# Pairing charge and shape on a resolvase helix-turn-helix protein

A surface that mixes basic side chains with exposed nonpolar ones poses a double problem: a binder must cover the nonpolar patches without leaving the nearby charges deprived of both water and partners. The target here, a resolvase HTH domain-containing protein from Rhodanobacteraceae, presents such a surface to a 69-residue minibinder.

The target sequence is: MPVDGWERYKDLDHETQRQVKGIVKGRIRGGDFPSISETVGLSAHHVSHYIHILRIPTTNAFRMRRLAKLYCQGLSAPEVAQRMGLTVRAVNVLRGHLRLPPFPRQKHRMKLSVPGHPGLTVRQVAEKLGVSRQTVYNRIPAAQRSIETTP

The starting binder sequence is: EELTEEEEEEMKQHLSMYYLKNPKAFEKFLKKKDPEMFKKYKAGGGSLSAQEKAALITKYPGIIDYLSQ

Folding the sequences together gives this model.
């Protein structure tokens, strides 16, 4: 019978469990072996040993699950990228590894907040002010506009 | 080291291993672990929609390699 990594973990003493949690936290946060080793107070050899026997996943495997969770929520690629702290390109690479179809396009302009006009879309603000949609779009902070720039 | 509740759930789910060699092993896994998804899988002729695949990965990340073949 293959030994389950979670069951092996539960059989470890409490001090070792605490060290393994530190390794997992480092892998979730994208730490390399030297930084993880220093944080948990173990040699790189011991860190590698626990990763192997417990089959602790890579940073990318943790990211793939988080991406799948967000994919189930129907979010666009820019929204997922923002939530994950990754570029849209990196998000789409992870999606490709999972062999999932493209993310849906961002469907609503109401997520873009135009200063001074909460709750209105870019089109609605442009109609209200009598200006082009591009003029209204240019008033949105650059950070918010980067969410809209993906195809 | 202290993990958040979400990090602890991720750890548990990722460390829970599922050795899936072939479609029959995968069907046994689904029938046991997620009977509702098993019904959808069989109704779909042995295939999963994108949303169903993403949902399984969320619940059982140990099968990512099998589903990504």
């Amino acid at each position: 019978m293959p030994v389950d990594g979670w069951e092996r973990y539960k059989d470890l003493d409490h001090e070792t469990q605490r060290q393994v949690k530190g390794i997992v936290k480092g892998r979730i946060r994208g730490g390399d072996f030297p930084s993880i080793s220093e944080t948990v107070g173990l040699s790189a050899h011991h860190v590698s040993h626990y990763i192997h026997i417990l089959r602790i996943p890579t940073t990318n495997a943790f990211r793939m699950r988080r991406l799948a969770k967000l994919y189930c929520q129907g979010l666009s690629a820019p929204e997922v990228a923002q939530r994950m702290g990754l570029t849209v390109r990196a998000v789409n690479v992870l999606r490709g590894h999972l062999r999932l179809p493209p993310f849906p396009r961002q469907k609503h302009r109401m997520k873009l907040s135009v200063p001074g006009h909460p709750g209105l879309t870019v089109r609605q603000v442009a109609e209200k002010l009598g200006v082009s949609r591009q003029t209204v779009y240019n008033r949105i902070p650059a950070a918010q506009r980067s969410i809209e720039t993906t195809p | 080291e202290e993990l958040t509740e979400e990090e602890e759930e991720e750890m548990k789910q990722h460390l829970s291993m599922y050795y899936l060699k072939n479609p029959k092993a995968f069907e046994k896994f689904l029938k046991k672990k997620d009977p509702e998804m098993f019904k959808k899988y069989k109704a779909g002729g042995g295939s999963l929609s994108a949303q169903e695949k993403a949902a399984l990965i969320t619940k059982y990340p140990g099968i990512i390699d099998y589903l990504s073949q």

All structures and binding changes described here are computational predictions, not experimental observations. Each variant is made from the best design so far and compared with it.

## Helix 1 and helix 4

The Glu10→Lys + Ala54→Phe variant is predicted to engage the target far less strongly than the starting design. Binder Glu10, in helix 1, originally lies against target Phe62 and forms a salt bridge with Arg65, while binder Ala54, in helix 4, fits against target Ala68 and Tyr71. The variant cannot be placed reliably, so repulsion of the lysine and crowding by the phenyl ring are only plausible explanations.

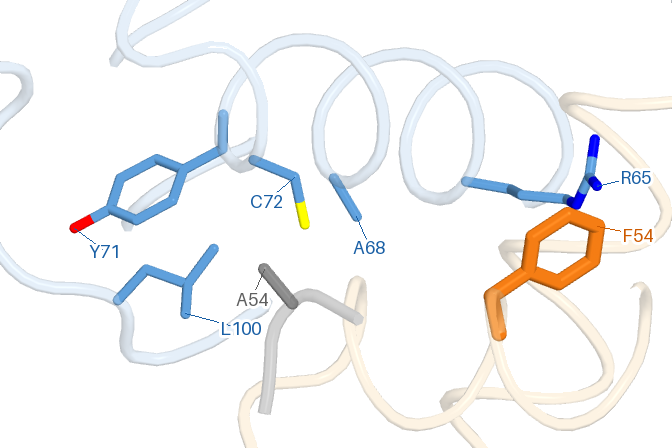
Ala54→Phe, overlaid on the earlier pose near target Ala68, Tyr71 and Leu100, with the old side chain gray, the new one orange and target residues blue. The close-ups each come from a single predicted structure, whose polar contacts are dashed; only those that persist from model to model count as bonds in the text.

With Glu6→Asp + Lys53→Tyr applied, predicted binding is greatly reduced. Binder Glu6 only grazes target Lys69, but binder Lys53 hydrogen-bonds to the backbone of target Leu98 and Arg99 and rests on Leu100. No dependable complex emerges, though tyrosine seems a poor substitute for a flexible amine that can reach neighboring carbonyls.

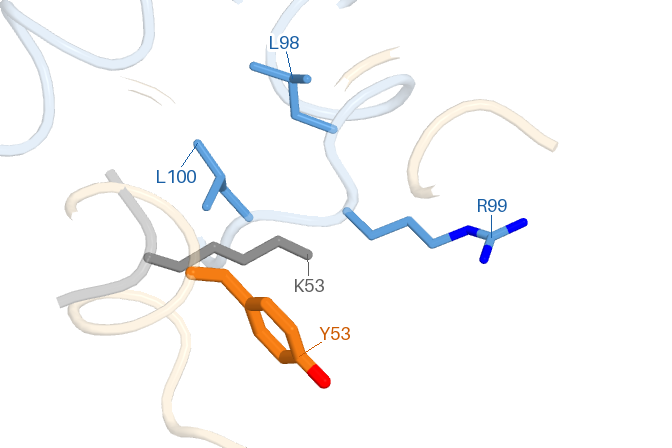
Lys53→Tyr beside target Leu98, Arg99 and Leu100.

Given Met11→Trp + Ser16→Asn, the variant is expected to fall far short of the starting design. Binder Met11 nestles among target Trp6, Tyr9 and Val24, whereas binder Ser16, in a loop, is peripheral. The new contacts are uncertain, but a rigid indole may not fit a patch that accepts pliable methionine.

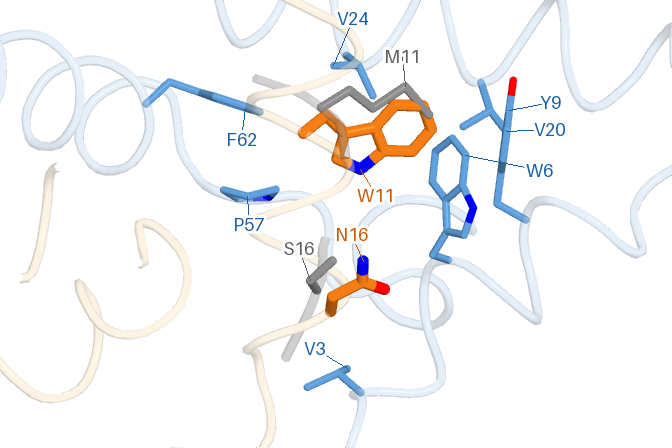
Met11→Trp + Ser16→Asn, with target Trp6, Tyr9, Val24 and Phe62.

For the Glu6→Trp + Ser68→Val variant, computed affinity declines sharply. Binder Glu6 merely brushes target Lys69, as Ser68 in helix 5 does the target stretch from His97 to Arg99. These marginal contacts do not explain the loss, and the variant has no trustworthy bound structure.

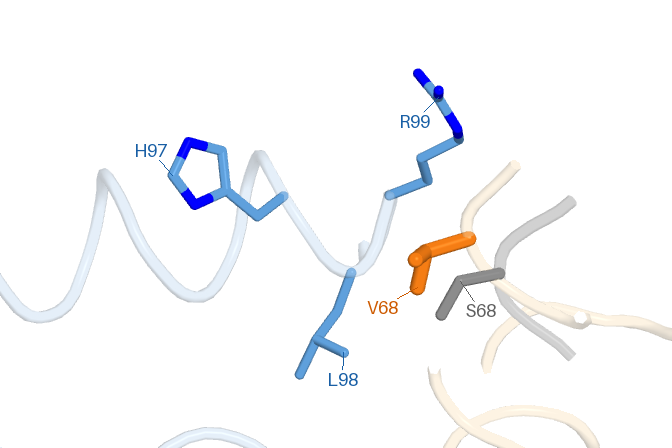
Ser68→Val near target His97, Leu98 and Arg99.

Lys53→Ile + Ala55→Tyr, compared with the starting design, is predicted to reduce affinity severely. Isoleucine cannot make the side-chain hydrogen bonds that binder Lys53 offers the target backbone, and tyrosine adds bulk where binder Ala55 just reaches target Cys72. Either could matter, since the binding geometry is unresolved.

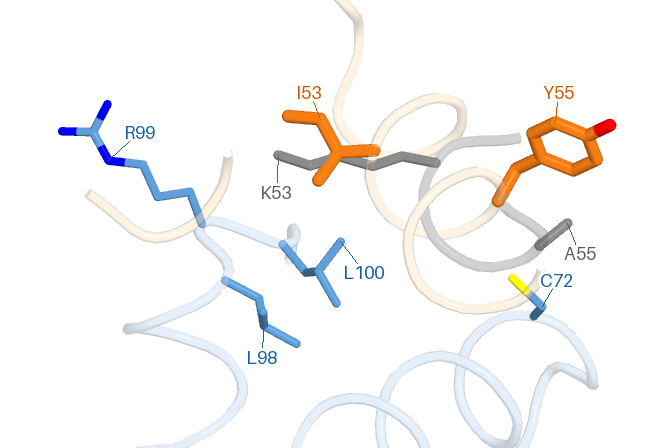
Lys53→Ile + Ala55→Tyr, with target Cys72, Leu98, Arg99 and Leu100.

The Glu10→Ser + Tyr18→Asn variant is modelled as engaging the target more strongly than the starting design, and both mutations are carried forward. Binder Ser10 still touches target Arg65, but gives up the salt bridge and the contact with Phe62. In the binder's loop, Asn18 skims target Asp4 where tyrosine had no stable partner, and Tyr19 leaves target Arg55. The contacts do not account for the gain, although they suggest that a salt bridge from position 10 is dispensable.

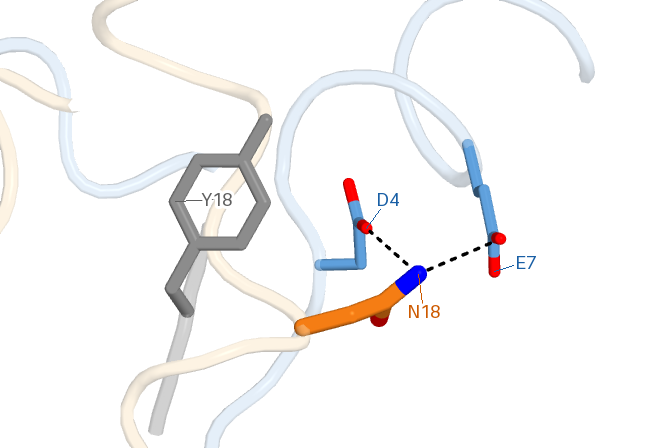
Tyr18→Asn near target Asp4 and Glu7, with the old binder overlaid on the new pose.

With Gln51→Trp + Pro61→Leu applied, binding is expected to be much weaker than in the best design so far. Binder Trp51 settles on target Cys72, which glutamine hardly reached, and binder Leu61 retains proline's contact with target Arg65. Helix 1 meanwhile rearranges its contacts: Leu15 gains target Tyr9 and Leu54, but Ser10, Met11 and His14 lose target Arg65, Trp6 and Ala61, respectively. Added bulk on one side of the interface may disturb the other.

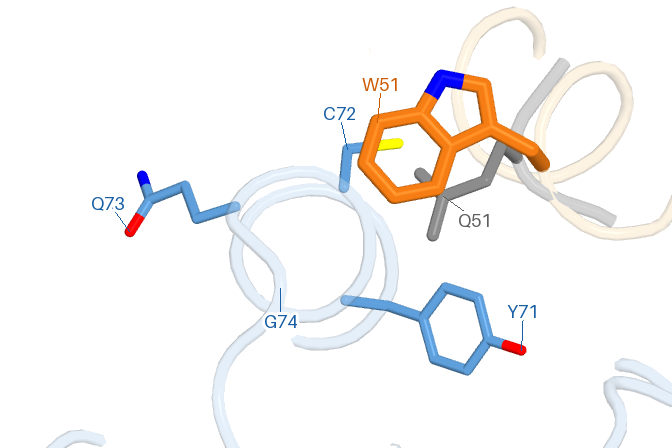
Gln51→Trp beside target Tyr71, Cys72, Gln73 and Gly74.

## The end of helix 1 at target Trp6

Given Lys12→Met + Met17→Ser, the variant is expected to bind far less well than the best design so far. Binder Lys12 lies on target Trp6, and the binder's loop residue Met17 barely meets target Asp4. Lysine can offer an aromatic ring both a hydrocarbon chain and a cation, so losing its charge may be costly, but no reliable structure is available to check this.

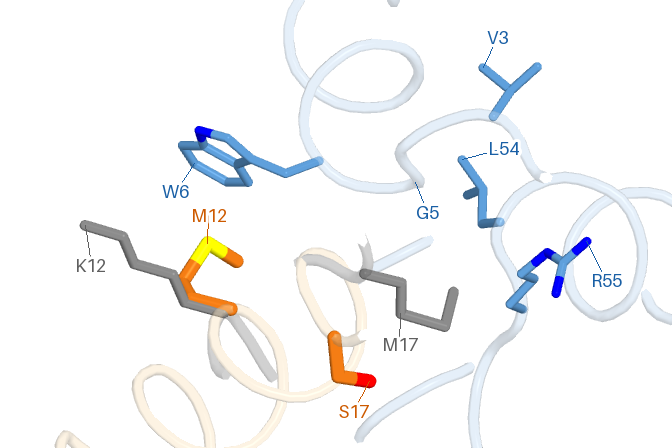
Lys12→Met + Met17→Ser, with target Gly5, Trp6 and Arg55.

For the Lys12→Met + Leu15→Gln variant, predicted affinity declines steeply. Binder Met12 keeps the contact with target Trp6. Binder Leu15, however, had packed against target Gly5, Trp6 and Ile56, with main-chain hydrogen bonds to Gly5 and Trp6, and glutamine retains none of this, only brushing Asp4 and Arg55. New contacts near the binder's N-terminus evidently do not compensate. Leucine's nonpolar side chain probably holds the backbone where it can hydrogen-bond, although Lys12→Met may share the blame.

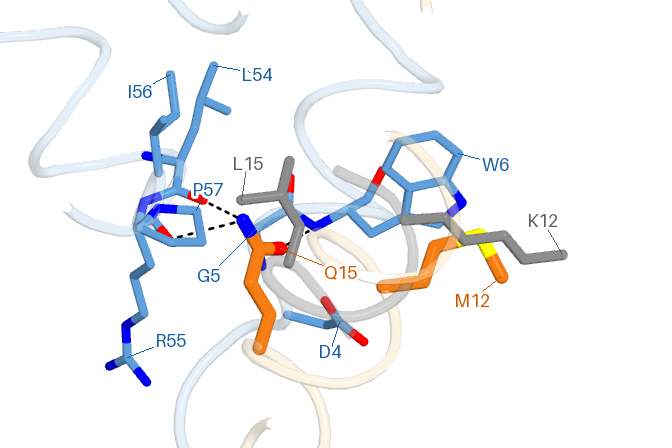
Leu15→Gln + Lys12→Met, with target Asp4, Gly5, Trp6, Arg55 and Ile56.

## The N-terminus and the acidic start of helix 1

Glu1→Pro + Glu6→Asp, compared with the best design so far, is predicted to preserve affinity, and is not carried forward. Proline loosens the contact of binder residue 1 with target Gly22. Binder Glu6 by now forms salt bridges with target Arg65 and Lys69; aspartate keeps these and adds Arg66, while binder Gln13 loses Arg65. This tolerance of aspartate points to Lys53→Tyr as the likelier cause of the earlier loss with Glu6→Asp.

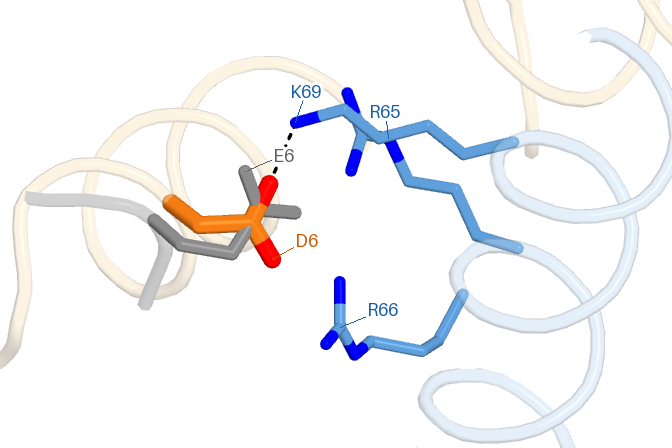
Glu6→Asp among target Arg65, Arg66 and Lys69.

The Glu6→Arg + Leu15→Glu variant is predicted to engage the target far more weakly than the best design so far. Arginine puts a positive charge where binder Glu6 paired with target Arg65 and Lys69, and glutamate puts a negative one where binder Leu15 met target Trp6 and Ile56. Both look unfavorable, though the complex cannot be modelled with confidence.

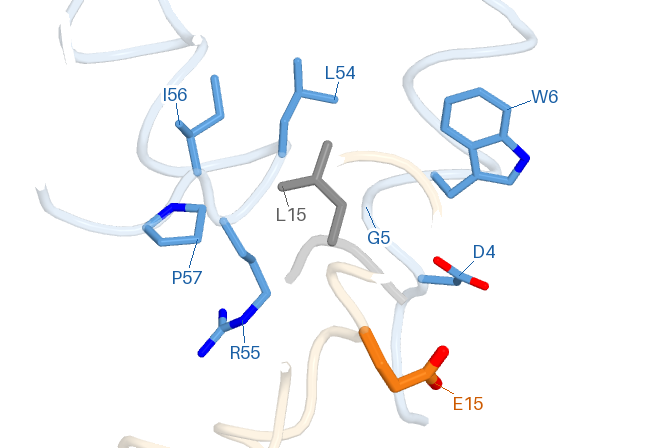
Leu15→Glu near target Asp4, Gly5, Trp6 and Ile56.

With Glu7→Ile + Ala54→Asp applied, computed binding is greatly reduced. Binder Glu7 had rested on target Ile28, and binder Ala54 on target Ala68, Tyr71 and Leu100. The variant's placement is uncertain, but burying a carboxylate in alanine's nonpolar niche should be costly, and isoleucine removes an acid near target Lys21 and Lys25.

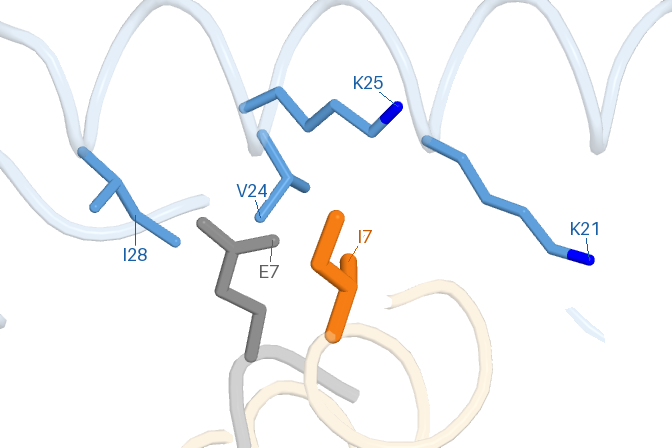
Glu7→Ile with target Lys21, Val24, Lys25 and Ile28.

Given Glu7→Leu + Glu8→Tyr, the variant is expected to fall far below the best design so far in binding. Leucine might seem a good partner for target Ile28, and binder Glu8 only grazes target Lys21, yet no credible binding mode results. Removing neighboring acids may weaken attraction to this lysine-bearing target helix.

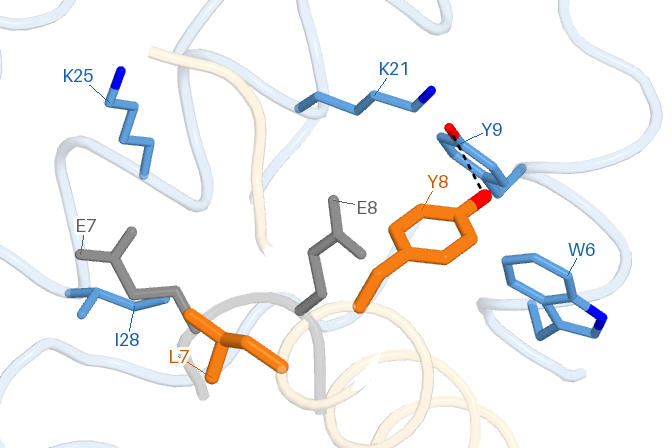
Glu7→Leu + Glu8→Tyr, with target Trp6, Lys21, Lys25 and Ile28.

For the Glu1→Gln + Asn18→His variant, predicted affinity improves, and both mutations are kept. Binder residue 1 moves from target Gly22 to Lys25 and Thr39, while binder His18 gives up asparagine's faint contact with target Asp4. Binder Leu3 gains target Val24, Glu7 gains target Lys25, and Ser68 makes a backbone hydrogen bond to target Arg99, although Gln13 slips from target Arg65. Closer seating of the N-terminus may explain the gain, but neither mutation is tested alone.

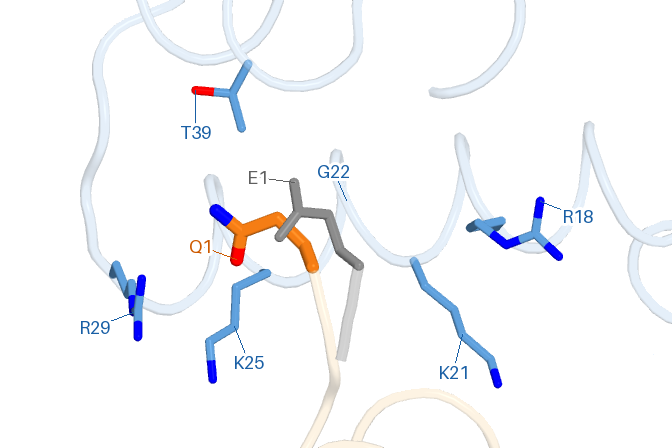
Glu1→Gln near target Lys21, Gly22, Lys25 and Thr39.

## Around target Arg65 and Leu98

Glu6→Lys + Ser10→His, compared with the best design so far, is predicted to reduce affinity sharply. Beforehand, binder Glu6 lightly touches target Lys69 and binder Ser10 sits against target Arg65. With no reliable structure for the variant, one can only infer that lysine is repelled by this basic patch or that histidine fits it poorly.

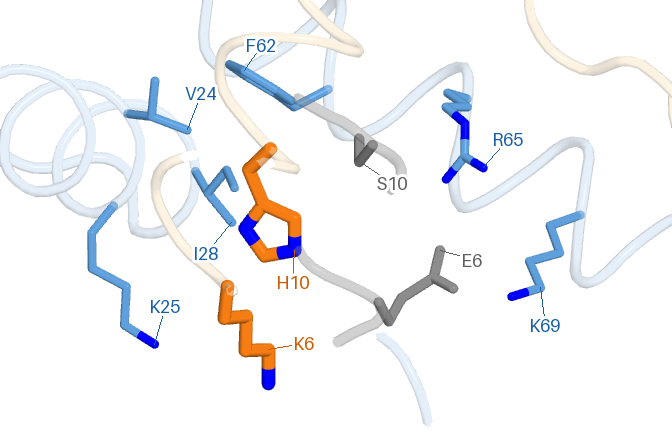
Glu6→Lys + Ser10→His, overlaid on the earlier pose near target Phe62, Arg65 and Lys69.

The Glu6→Gln + Glu9→Lys variant is modelled as engaging the target far less strongly than the best design so far. The binder's glutamates had fringe contacts with target Lys69 and Arg65, respectively, and neither replacement finds a steady partner. Farther away, binder Gln1 loses target Lys25, Leu3 loses target Val24, and Ser68 loses its hydrogen bond. These acids may contribute through longer-range attraction even when they scarcely touch the target.

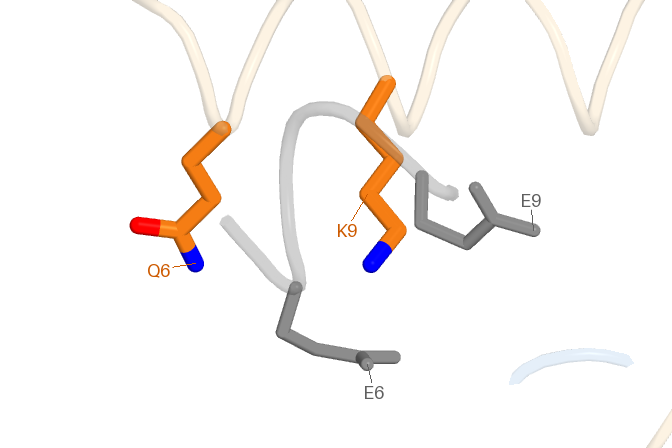
Glu6→Gln + Glu9→Lys, with the old binder overlaid on the new pose and no target residue near enough to draw.

With Gln13→Lys + Ile64→Met applied, predicted binding is enhanced over the best design so far, and both mutations are retained. Binder Lys13 lies against target Arg65, which glutamine only skimmed, presumably using its hydrocarbon stem. In helix 5, binder Met64 touches target Leu98 and the target's own Met64, as isoleucine did, and its flexibility may give a better fit. Binder Gln1, Leu3 and Ser10 lose target Lys25, Val24 and Arg65, respectively, so the contacts explain the gain only in part.

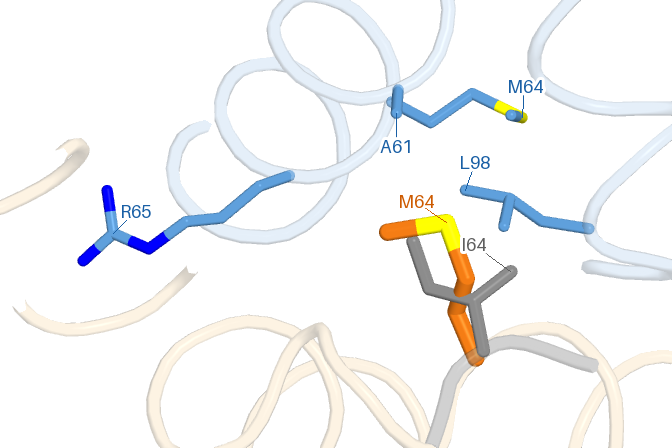
Binder Ile64→Met with target Ala61, Met64, Arg65 and Leu98.

## The interface as a whole

This last variant is the best overall, and is predicted to bind far better than the starting design. It differs from the start by Glu1→Gln + Glu10→Ser + Gln13→Lys + Tyr18→His + Ile64→Met.

Its sequence is: QELTEEEEESMKKHLSMHYLKNPKAFEKFLKKKDPEMFKKYKAGGGSLSAQEKAALITKYPGIMDYLSQ

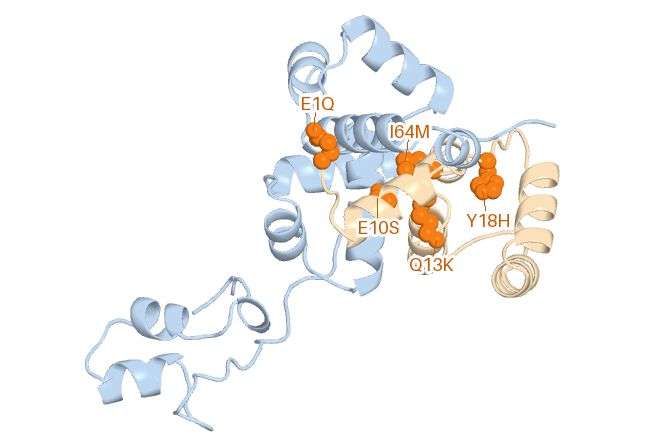
The final complex, with the target pale blue, the binder pale orange and side chains that differ from the start as orange spheres.

The predictions favor a binder whose helix 1 supplies a closely fitted core: flexible, nonpolar Met11 against target Trp6, Tyr9 and Val24, Lys12 on target Trp6, and aliphatic Leu15 where the two backbones hydrogen-bond. Binder His14, never varied, sits among target Pro57, Ala61, Phe62 and Arg65. Across the site, they favor a small Ala54 against target Ala68 and Tyr71, a Lys53 that donates hydrogen bonds to the target backbone, and nonpolar residues at binder positions 57 and 64 over target Leu98.

Around this core, the favored design keeps acids at binder positions 6 to 9, which form salt bridges with target Lys21, Lys25, Arg65, Arg66 and Lys69, while positions 1 and 10 accept neutral polar residues. Because all mutations come in pairs, the preference at any single position remains an inference. Taken together, the predictions argue against neutralizing or reversing the acidic stretch, placing polar side chains at position 15, replacing Lys53, enlarging Met11, and adding bulk or charge at Ala54.